# Reading a nanobody interface on a DUF4326 protein

The starting design is a 117-residue nanobody that sits against helices and a neighbouring loop of a DUF4326 domain-containing protein from Hyphomicrobiales. Every structure and binding outcome here is computed, and none has been measured.

Target sequence: MTTPVRLQLSRRKGFDLRALSESINGREAMHVGRPGRWGNPFVVGKHGDASHCVDLYKALLAGLLRVGAGPDIEALGRTRRFVAENVHELRGKNLACWCRPGAPCHADVLLQVANRPLRDEVR

Starting nanobody: EVQLVESGGGLVQPGRSLTLSCAASGFAVSRNTMGWYRQAPGKQRELVAAISYSDIFYADSVKGRFTISRDNAKNSIYLQMNSLRPEDTALYYCAAVDHDRPVEIYWGQGTQVTVSS

Computed backbone of the complex, before any changes:
């Protein structure tokens, strides 16, 4: 019926992520923005614009960038491993980050990975 | 539909050079992440080089000898292989992640490179 969606976090006083998520589609919400371990290791400005950073994140999670990646290979490896081991915890939940609605956001990549069909899961 | 067609493989002597090509269709190489993998007999498939926008990645074993590049007009990527060694003998695959599609790797059929006297 409903599908998990991306939600925008707010610094506005009184903002309630749980209430927002409930009002949208009744699902639990998970914070995947900064700060936290679900953040995109590719940095806007350093690795290009927001779209480029999301694209690199997608390639990282797909496994294309597993060897010889950048000067911080350990951090990329930690991110990919963390996601691979924990993404099941995001399944069926709305994912919240700071990005504006419609803007490129790594949360959209996590939504796709977390909710893929179980019989066709890839590493 | 994403399709990747490799070419340029062959038999060459040690110390010589060879250029592999990968023509893509179904997406633009300029907007996606692409790379070259190789699989030697009895070995696991390994990343050789990848390119994403202006970011380029190389396996340590090929740094300084191989160069990945992109030609947006021909919608292709290339692997220039210099100073070839017998241990570079492998089936070389083009690979891509299409940023407009779900997370997965698309593979070409591969092109054989054999480095032998």
């Amino acid at each position: 019926m409903t599908t998990p969606v991306r939600l925008q976090l707010s610094r506005r006083k009184g903002f309630d992520l749980r209430a927002l998520s409930e009002s949208i589609n009744g699902r639990e919400a998970m914070h995947v923005g900064r700060p936290g371990r679900w953040g995109n290791p590719f940095v806007v400005g350093k690795h290009g614009d927001a779209s480029h950073c999301v694209d690199l994140y997608k390639a990282l999670l797909a496994g294309l960038l597993r060897v010889g990646a950048g000067p911080d290979i350990e951090a990329l490896g930690r991110t990919r491993r963390f996601v691979a081991e924990n993404v099941h915890e995001l399944r069926g939940k709305n994912l919240a980050c700071w990005c504006r609605p419609g803007a490129p956001c790594h949360a959209d990549v996590l939504l796709q990975v977390a909710n893929r069909p179980l019989r066709d899961e890839v590493r | 539909e994403v399709q990747l067609v490799e070419s340029g493989g062959g038999l060459v002597q040690p110390g010589r050079s060879l250029t592999l090509s990968c023509a893509a269709s179904g997406f633009a190489v300029s907007r996606n992440t692409m790379g070259w993998y190789r699989q030697a007999p009895g070995k696991q498939r390994e990343l050789v080089a990848a390119i994403s926008y202006s970011d380029i990645f190389y396996a340590d074993s090929v740094k300084g000898r191989f160069t990945i590049s992109r030609d947006n007009a021909k919608n292709s990527i290339y692997l220039q292989m210099n100073s070839l060694r017998p241990e570079d003998t492998a089936l070389y695959y083009c690979a891509a992640v299409d940023h407009d599609r779900p997370v997965e790797i698309y593979w070409g059929q591969g092109t054989q490179v054999t480095v032998s006297s």

Numbering runs sequentially along each chain, without an antibody scheme. The nanobody's CDR3 loop lies across the target's helical surface around K58, A62 and Q112. In CDR2, Y53 meets target H52 and D55, while F57 rests on the loop carrying target L65. CDR1 residue T33 and framework residue Y37 both touch target L64.

Each round is compared with the working design, the best variant so far.

## 1. What do Y53G and F57A do?

Prediction: The modelled interaction gets weaker, so the starting design stays.

These CDR2 substitutions remove the tyrosine that hydrogen-bonds to target D55 and the phenylalanine lying against target L65, A69 and G70. The variant cannot be placed reliably. Lost contact surface is a plausible cause, but the positions cannot be judged separately.

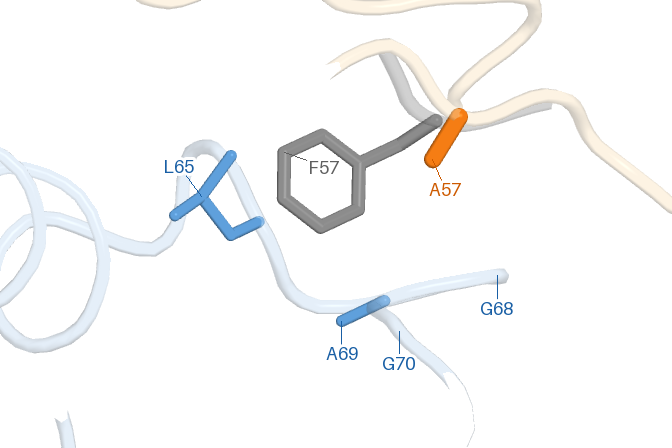
F57A laid onto the earlier pose, with the old side chain gray, the new one orange and target L65, G68, A69 and G70 blue. Dashes in these pictures mark polar contacts in a single prediction; only those that persist from model to model count as bonds in the text.

## 2. How do F57H and D98E fare?

Prediction: This pair makes the modelled interaction much weaker and is dropped.

Histidine puts a more polar ring where F57 meets target L65. Glutamate lengthens a CDR3 side chain that only grazes target K58. With no dependable pose, either change could be responsible.

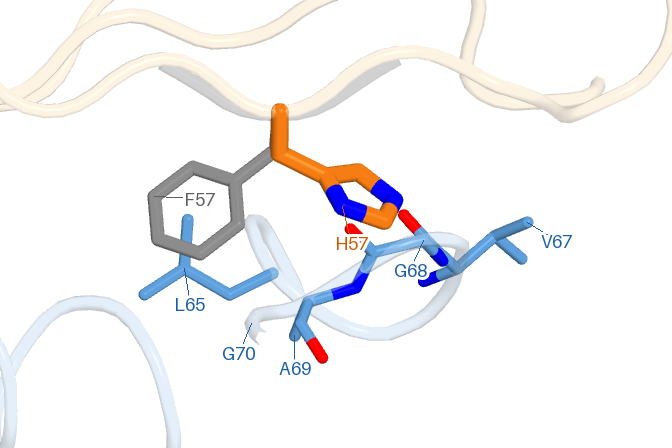
F57H overlaid on the earlier pose, beside target L65, V67, A69 and G70.

## 3. What happens with Y53R?

Prediction: The modelled interaction gets stronger, and Y53R enters the working design.

Tyrosine at this CDR2 position touches target H52 and hydrogen-bonds to target D55. Arginine still lies against H52, now hydrogen-bonds to it, and forms salt bridges with target D49 and D55. A long, positively charged side chain appears to suit this acidic patch better than a neutral ring.

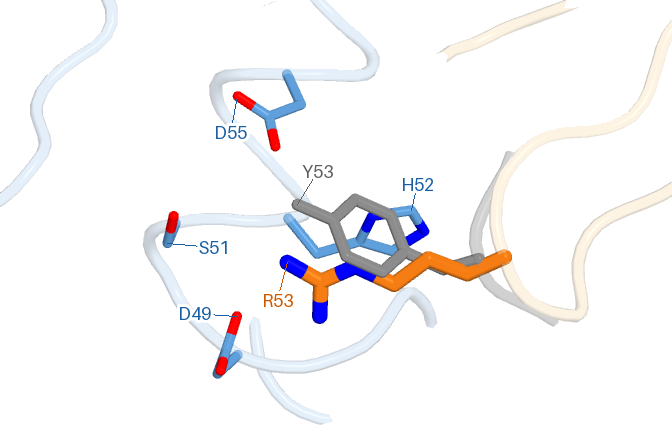
Y53R among target D49, S51, H52 and D55.

## 4. What follows from R101W and P102S?

Prediction: A much weaker modelled interaction leaves the working design unchanged.

In CDR3, the R101 backbone hydrogen-bonds to target K58, and P102 rests on target Q112. Adding a bulky ring while removing proline's rigidity may reshape the loop, though there is no reliable pose to confirm it.

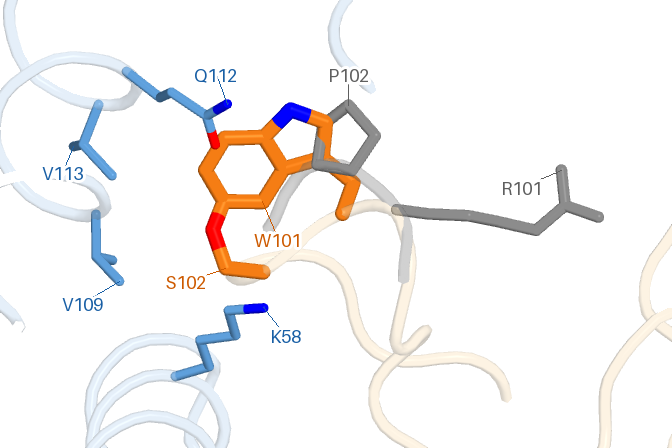
R101W and P102S near target K58, V109, Q112 and V113.

## 5. What does V103D change?

Prediction: The modelled interaction weakens sharply, and valine stays.

CDR3 residue V103 nestles among target K58, A62, Q112 and V113, with its backbone hydrogen-bonded to target Q112 and R116. The variant has no trustworthy placement. Aspartate is similar in size, so the likely cost is pulling a charge out of water into a largely nonpolar site.

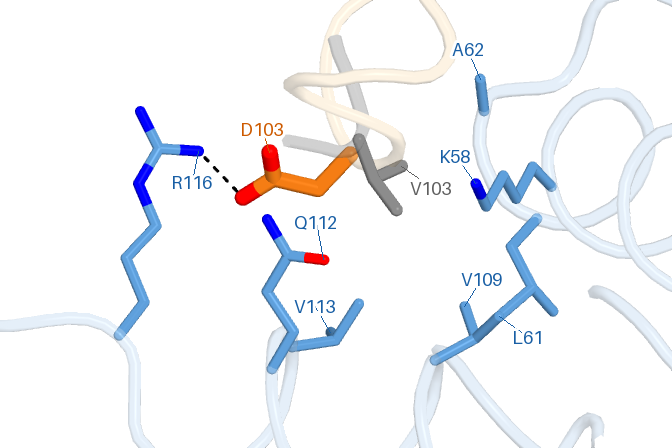
V103D with target K58, L61, A62, Q112 and V113.

## 6. What about R53S with Y58R?

Prediction: Together they give a far weaker modelled interaction, and neither is kept.

Serine cannot reproduce the salt bridges from R53 to target D49 and D55, whereas Y58, also in CDR2, only brushes target V67 and G68. That makes R53S the likelier cause, although the new pose is too uncertain to tell.

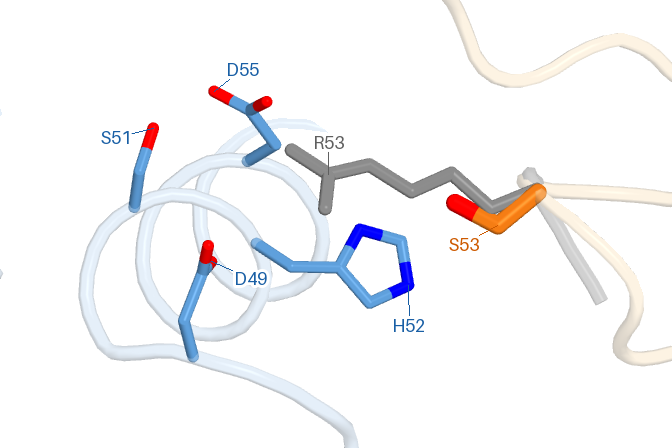
R53S laid onto the earlier pose, with target D49, S51, H52 and D55.

## 7. How do V97Y and I105V compare?

Prediction: The modelled interaction is much weaker than the working design's, which stands.

Both positions lie in CDR3, with V97 against target K58, A59 and L64, and I105 against target A62 and G63. Tyrosine may crowd its site while valine shortens a nonpolar contact, but no convincing pose emerges to test either idea.

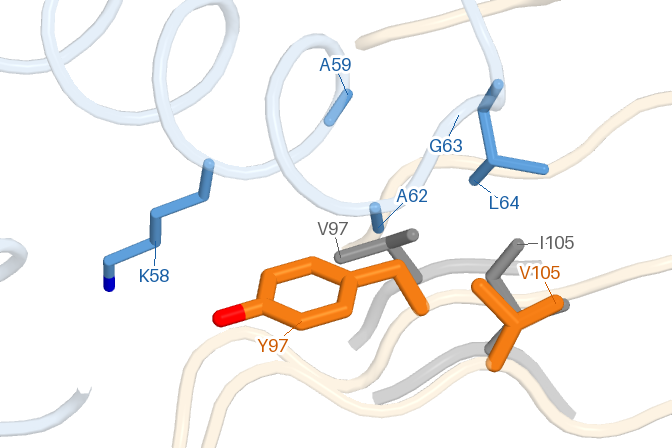
V97Y and I105V beside target K58, A59, A62, G63 and L64.

## 8. What do R53Q and I105V do?

Prediction: Modelled binding becomes far weaker, so the pair is set aside.

Glutamine can hydrogen-bond but lacks the charge that pairs R53 with the target's aspartates. Valine trims the side chain touching target A62 and G63. The placement is unreliable, and since I105V again comes with a partner, its own effect is unknown.

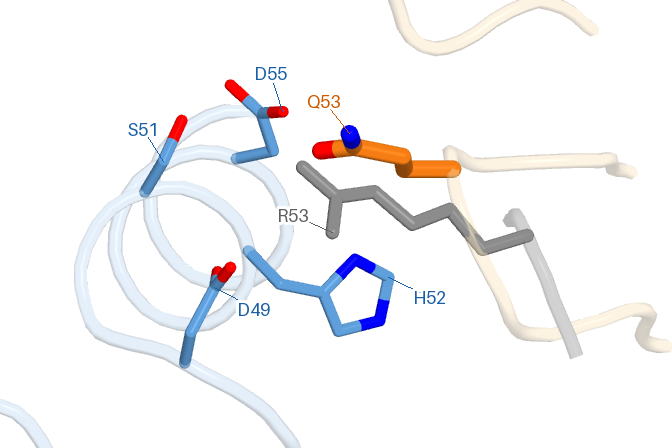
R53Q facing target D49, S51, H52 and D55.

## 9. What is the effect of H99Y?

Prediction: The modelled interaction gets weaker, and histidine remains.

CDR3 residue H99 lies against target D55, with a backbone hydrogen bond to target K58. Tyrosine keeps these, adds packing against K58 and hydrogen-bonds to the D55 backbone. Binder V97 also reaches target A62. These added contacts do not explain the decline.

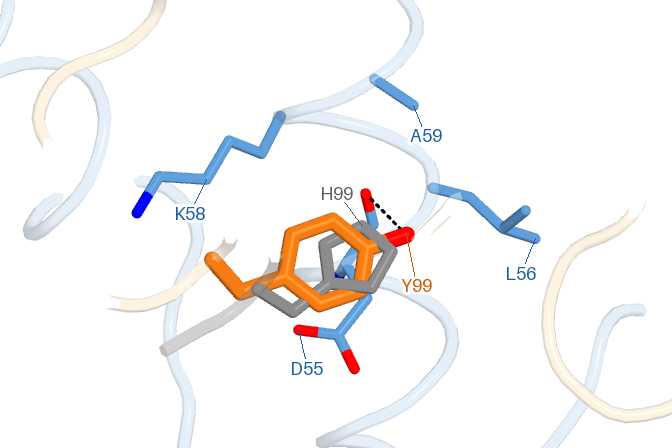
H99Y next to target D55, L56, K58 and A59.

## 10. What happens with D55Y and F57Q?

Prediction: The modelled interaction gets much stronger, and both CDR2 substitutions are carried forward.

The binder's D55 hydrogen-bonds to target H52, whereas tyrosine there settles against target F42 and L56. At position 57, glutamine gives up phenylalanine's contacts with target V67 and I73, keeps L65, and both touches target R66 and hydrogen-bonds to its backbone.

Elsewhere, binder R31 and D60 form salt bridges with target D55 and R66 respectively. Binder S52 takes over from R53 in hydrogen-bonding to target H52, and binder L47 leaves target V67. Covering a hydrophobic patch and engaging R66 may both help, but neither substitution can claim the gain alone.

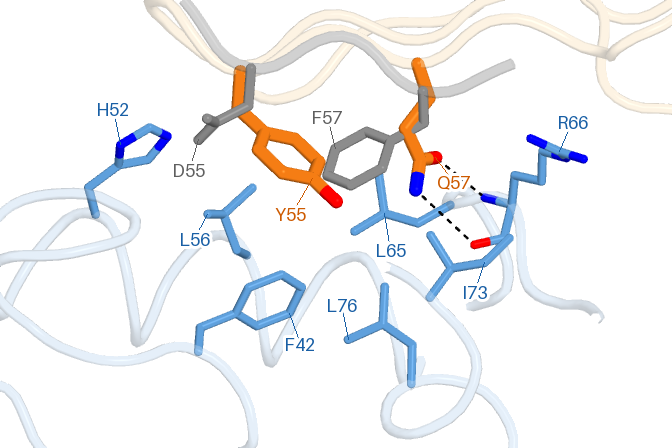
F57Q and D55Y with target F42, H52, L56, L65 and R66.

## 11. How do A50L and V103W fare?

Prediction: They weaken the modelled interaction and are not retained.

In CDR2, leucine makes fuller contact with target L64 and L65 than alanine does. In CDR3, tryptophan lies against target Q112 and R116 but loses valine's backbone hydrogen bonds and its contacts with target K58, A62 and V113. The binder also loses the R31 salt bridge and the R101 backbone bond. Tryptophan may be too large for the site, though A50L could contribute.

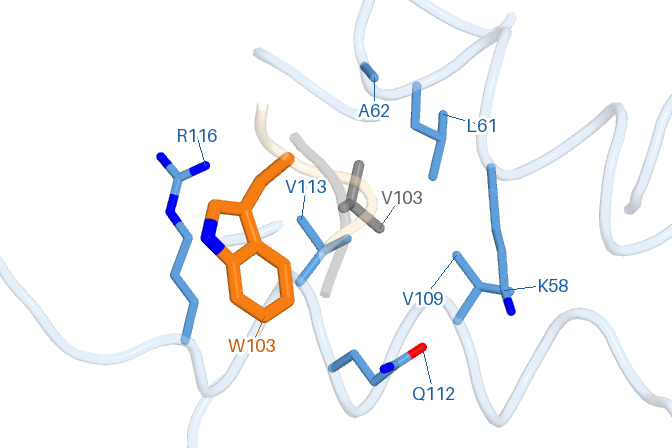
V103W among target K58, A62, Q112, V113 and R116.

## 12. What follows from Y55L and P102L?

Prediction: The result is a weaker modelled interaction, so the working design holds.

Leucine at binder position 55 hardly reaches target F42 and L56. L102 extends proline's contact with target Q112 to V109, V113 and R116. Among other shifts, binder Y37 loses its hydrogen bond to the target L64 backbone. The broader CDR3 contact apparently fails to offset the losses.

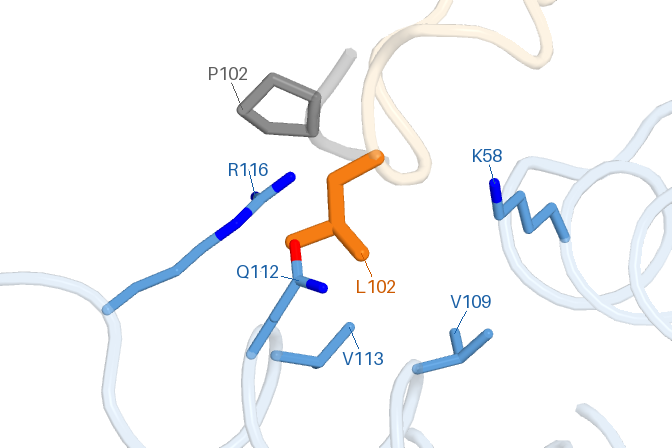
P102L beside target V109, Q112, V113 and R116.

## 13. What about D98L with R101G?

Prediction: The modelled interaction strengthens, and both join the working design.

D98 only skims target K58, whereas L98 hydrogen-bonds to it through the backbone. G101 keeps arginine's backbone bond to the same lysine. Binder H99 gains a hydrogen bond to target D55 and V97 reaches target A62, while R31 loses its salt bridge and R53 a hydrogen bond to target S51. Since the new residues engage through their backbones, the pair may help by letting CDR3 settle into a better shape.

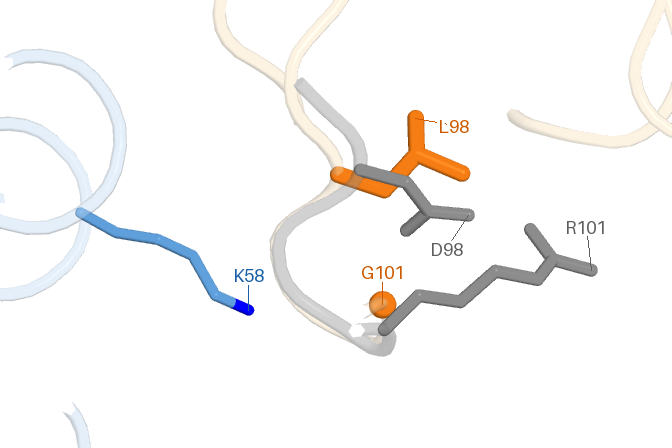
R101G and D98L around target K58.

## 14. What do P102Y and E104M change?

Prediction: The modelled interaction stays about the same, and the pair is not adopted.

Tyrosine rests on target Q112, which proline now only brushes. Methionine, like glutamate before it, scarcely meets target A62 and R116. These CDR3 positions seem peripheral in this design.

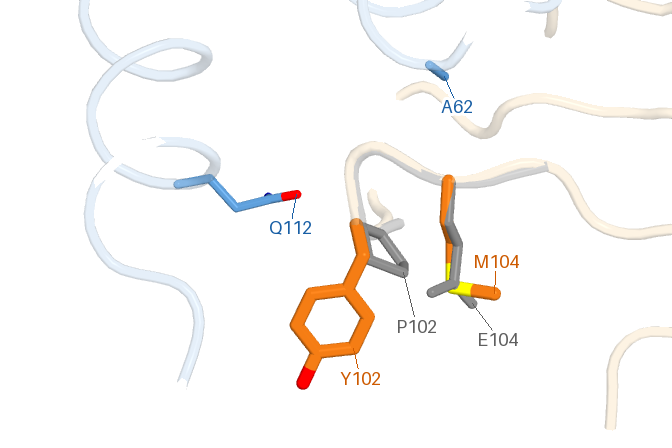
P102Y and E104M near target A62 and Q112.

## 15. How do Y55R and V97T compare?

Prediction: Modelled binding is weaker, so neither carries forward.

Arginine gives up tyrosine's packing against target F42 and L56 and finds no stable partner. Threonine keeps valine's contacts with target A59 and L64 but loses K58 and A62. Binder R53 also loses its salt bridge to target D55. Both substitutions bring polarity to nonpolar contacts, a plausible shared cost.

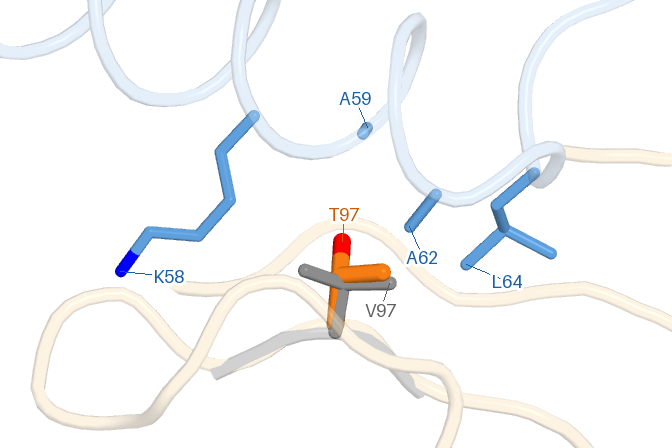
V97T with target K58, A59, A62 and L64.

## 16. What happens with S52Y and V97L?

Prediction: The modelled interaction weakens, leaving the working design as it is.

In CDR2, tyrosine trades serine's hydrogen bonds to target H52 for packing against target H52, D55 and L56 and a hydrogen bond to D55. Its neighbour R53 loses the salt bridges to target D49 and D55. Meanwhile, L97 loses contact with target L64, and binder Y37 its hydrogen bond there. The larger side chains may be displacing useful neighbours.

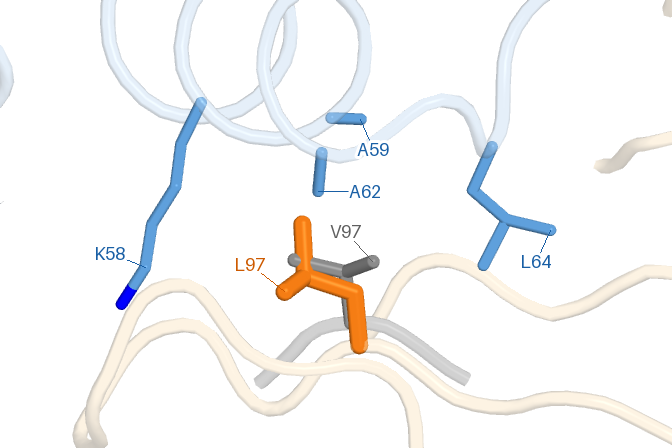
V97L beside target K58, A59, A62 and L64.

## 17. What does Y58R do alone?

Prediction: The modelled interaction is essentially unchanged, and tyrosine stays.

Either side chain at this CDR2 position only grazes target R66. This supports R53S as the main problem in round 6, although the surrounding design has changed since then.

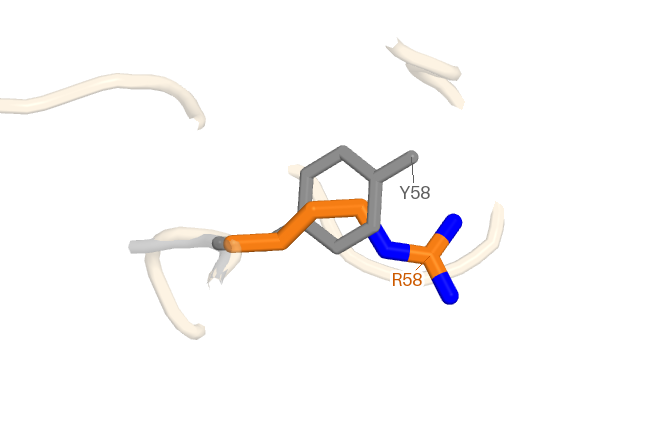
Y58R, with no target residue close enough to draw.

## 18. How do H99Y and P102Q fare?

Prediction: A far weaker modelled interaction rules this pair out.

Tyrosine lies against target K58 and Q112, without histidine's hydrogen bonds to target D55 and K58, while glutamine meets target R116. The backbones of binder L98 and G101 also release K58, suggesting a disturbed CDR3. H99Y is unfavourable alone in round 9, but P102Q may add to the loss here.

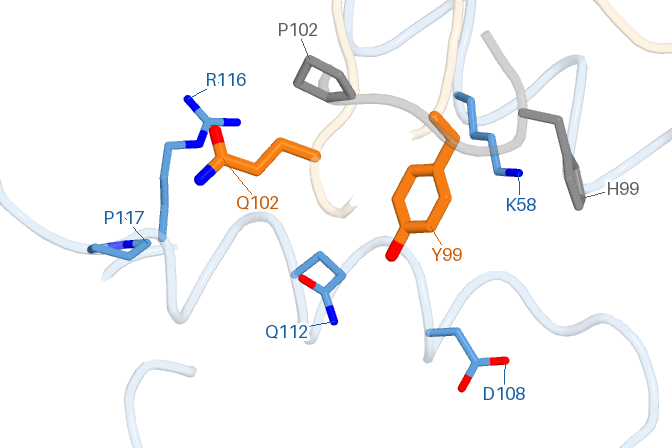
H99Y and P102Q, with the old binder laid onto the new pose near target K58, D108, Q112 and R116.

## 19. What follows from R53G and Q57E?

Prediction: The modelled interaction gets weaker, and both are dropped.

Glycine forfeits the salt bridges to target D49 and D55 and most of the contact with target H52. Glutamate preserves glutamine's contacts with target L65 and R66. The contacts point to R53G, though the pairing leaves that an inference.

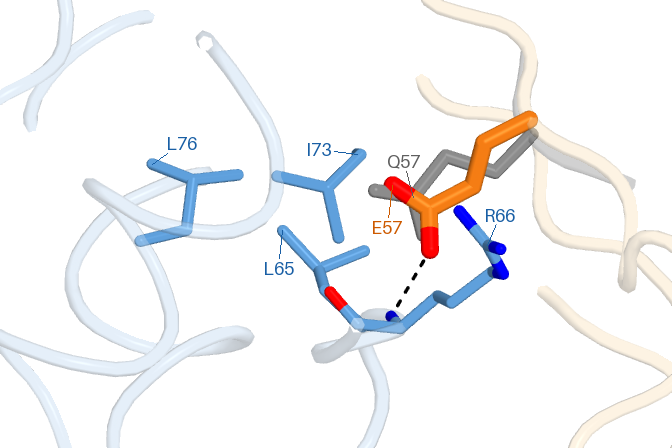
Q57E beside target L65, R66, I73 and L76.

## The resulting design

The best design overall comes from round 13 and carries Y53R, D55Y, F57Q, D98L and R101G. Its modelled interaction is much stronger than the starting design's, and its interface is predicted with confidence.

Final nanobody: EVQLVESGGGLVQPGRSLTLSCAASGFAVSRNTMGWYRQAPGKQRELVAAISRSYIQYADSVKGRFTISRDNAKNSIYLQMNSLRPEDTALYYCAAVLHDGPVEIYWGQGTQVTVSS

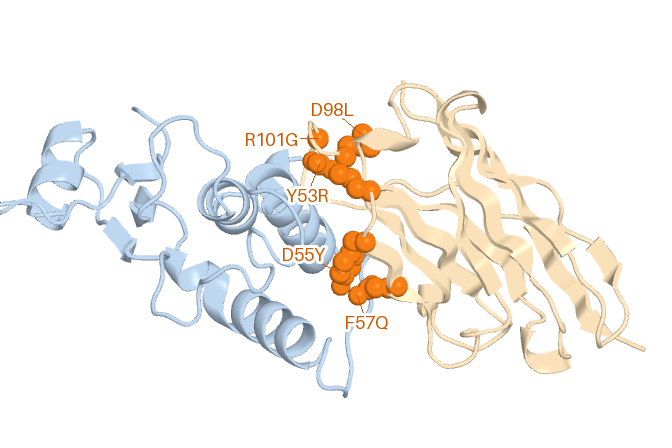
The whole final complex, with the target pale blue, the binder pale orange and side chains that differ from the start as orange spheres.

## What this target wants from a binder

In CDR2, the predictions favour arginine at 53, facing target D49 and D55. It is the only gain traced to a single substitution. They also favour an aromatic ring at 55 over target F42 and L56, together with glutamine at 57 along the target R66 backbone. A small serine at 52 appears to leave room for R53.

In CDR3, they favour compact nonpolar side chains at 97 and 103, histidine at 99, and a backbone that hydrogen-bonds to target K58, as it does with L98 and G101. Binder T33, Y37 and I105 complete the contact around target L64, though none is tested alone. Positions 58, 102 and 104 tolerate at least some change.

The clearest things to avoid are aspartate at binder position 103 and tyrosine at 99. Paired substitutions also argue, less directly, against removing the charge at 53 or the ring at 55, adding polarity at 97, and adding bulk at 52, 97 or 103.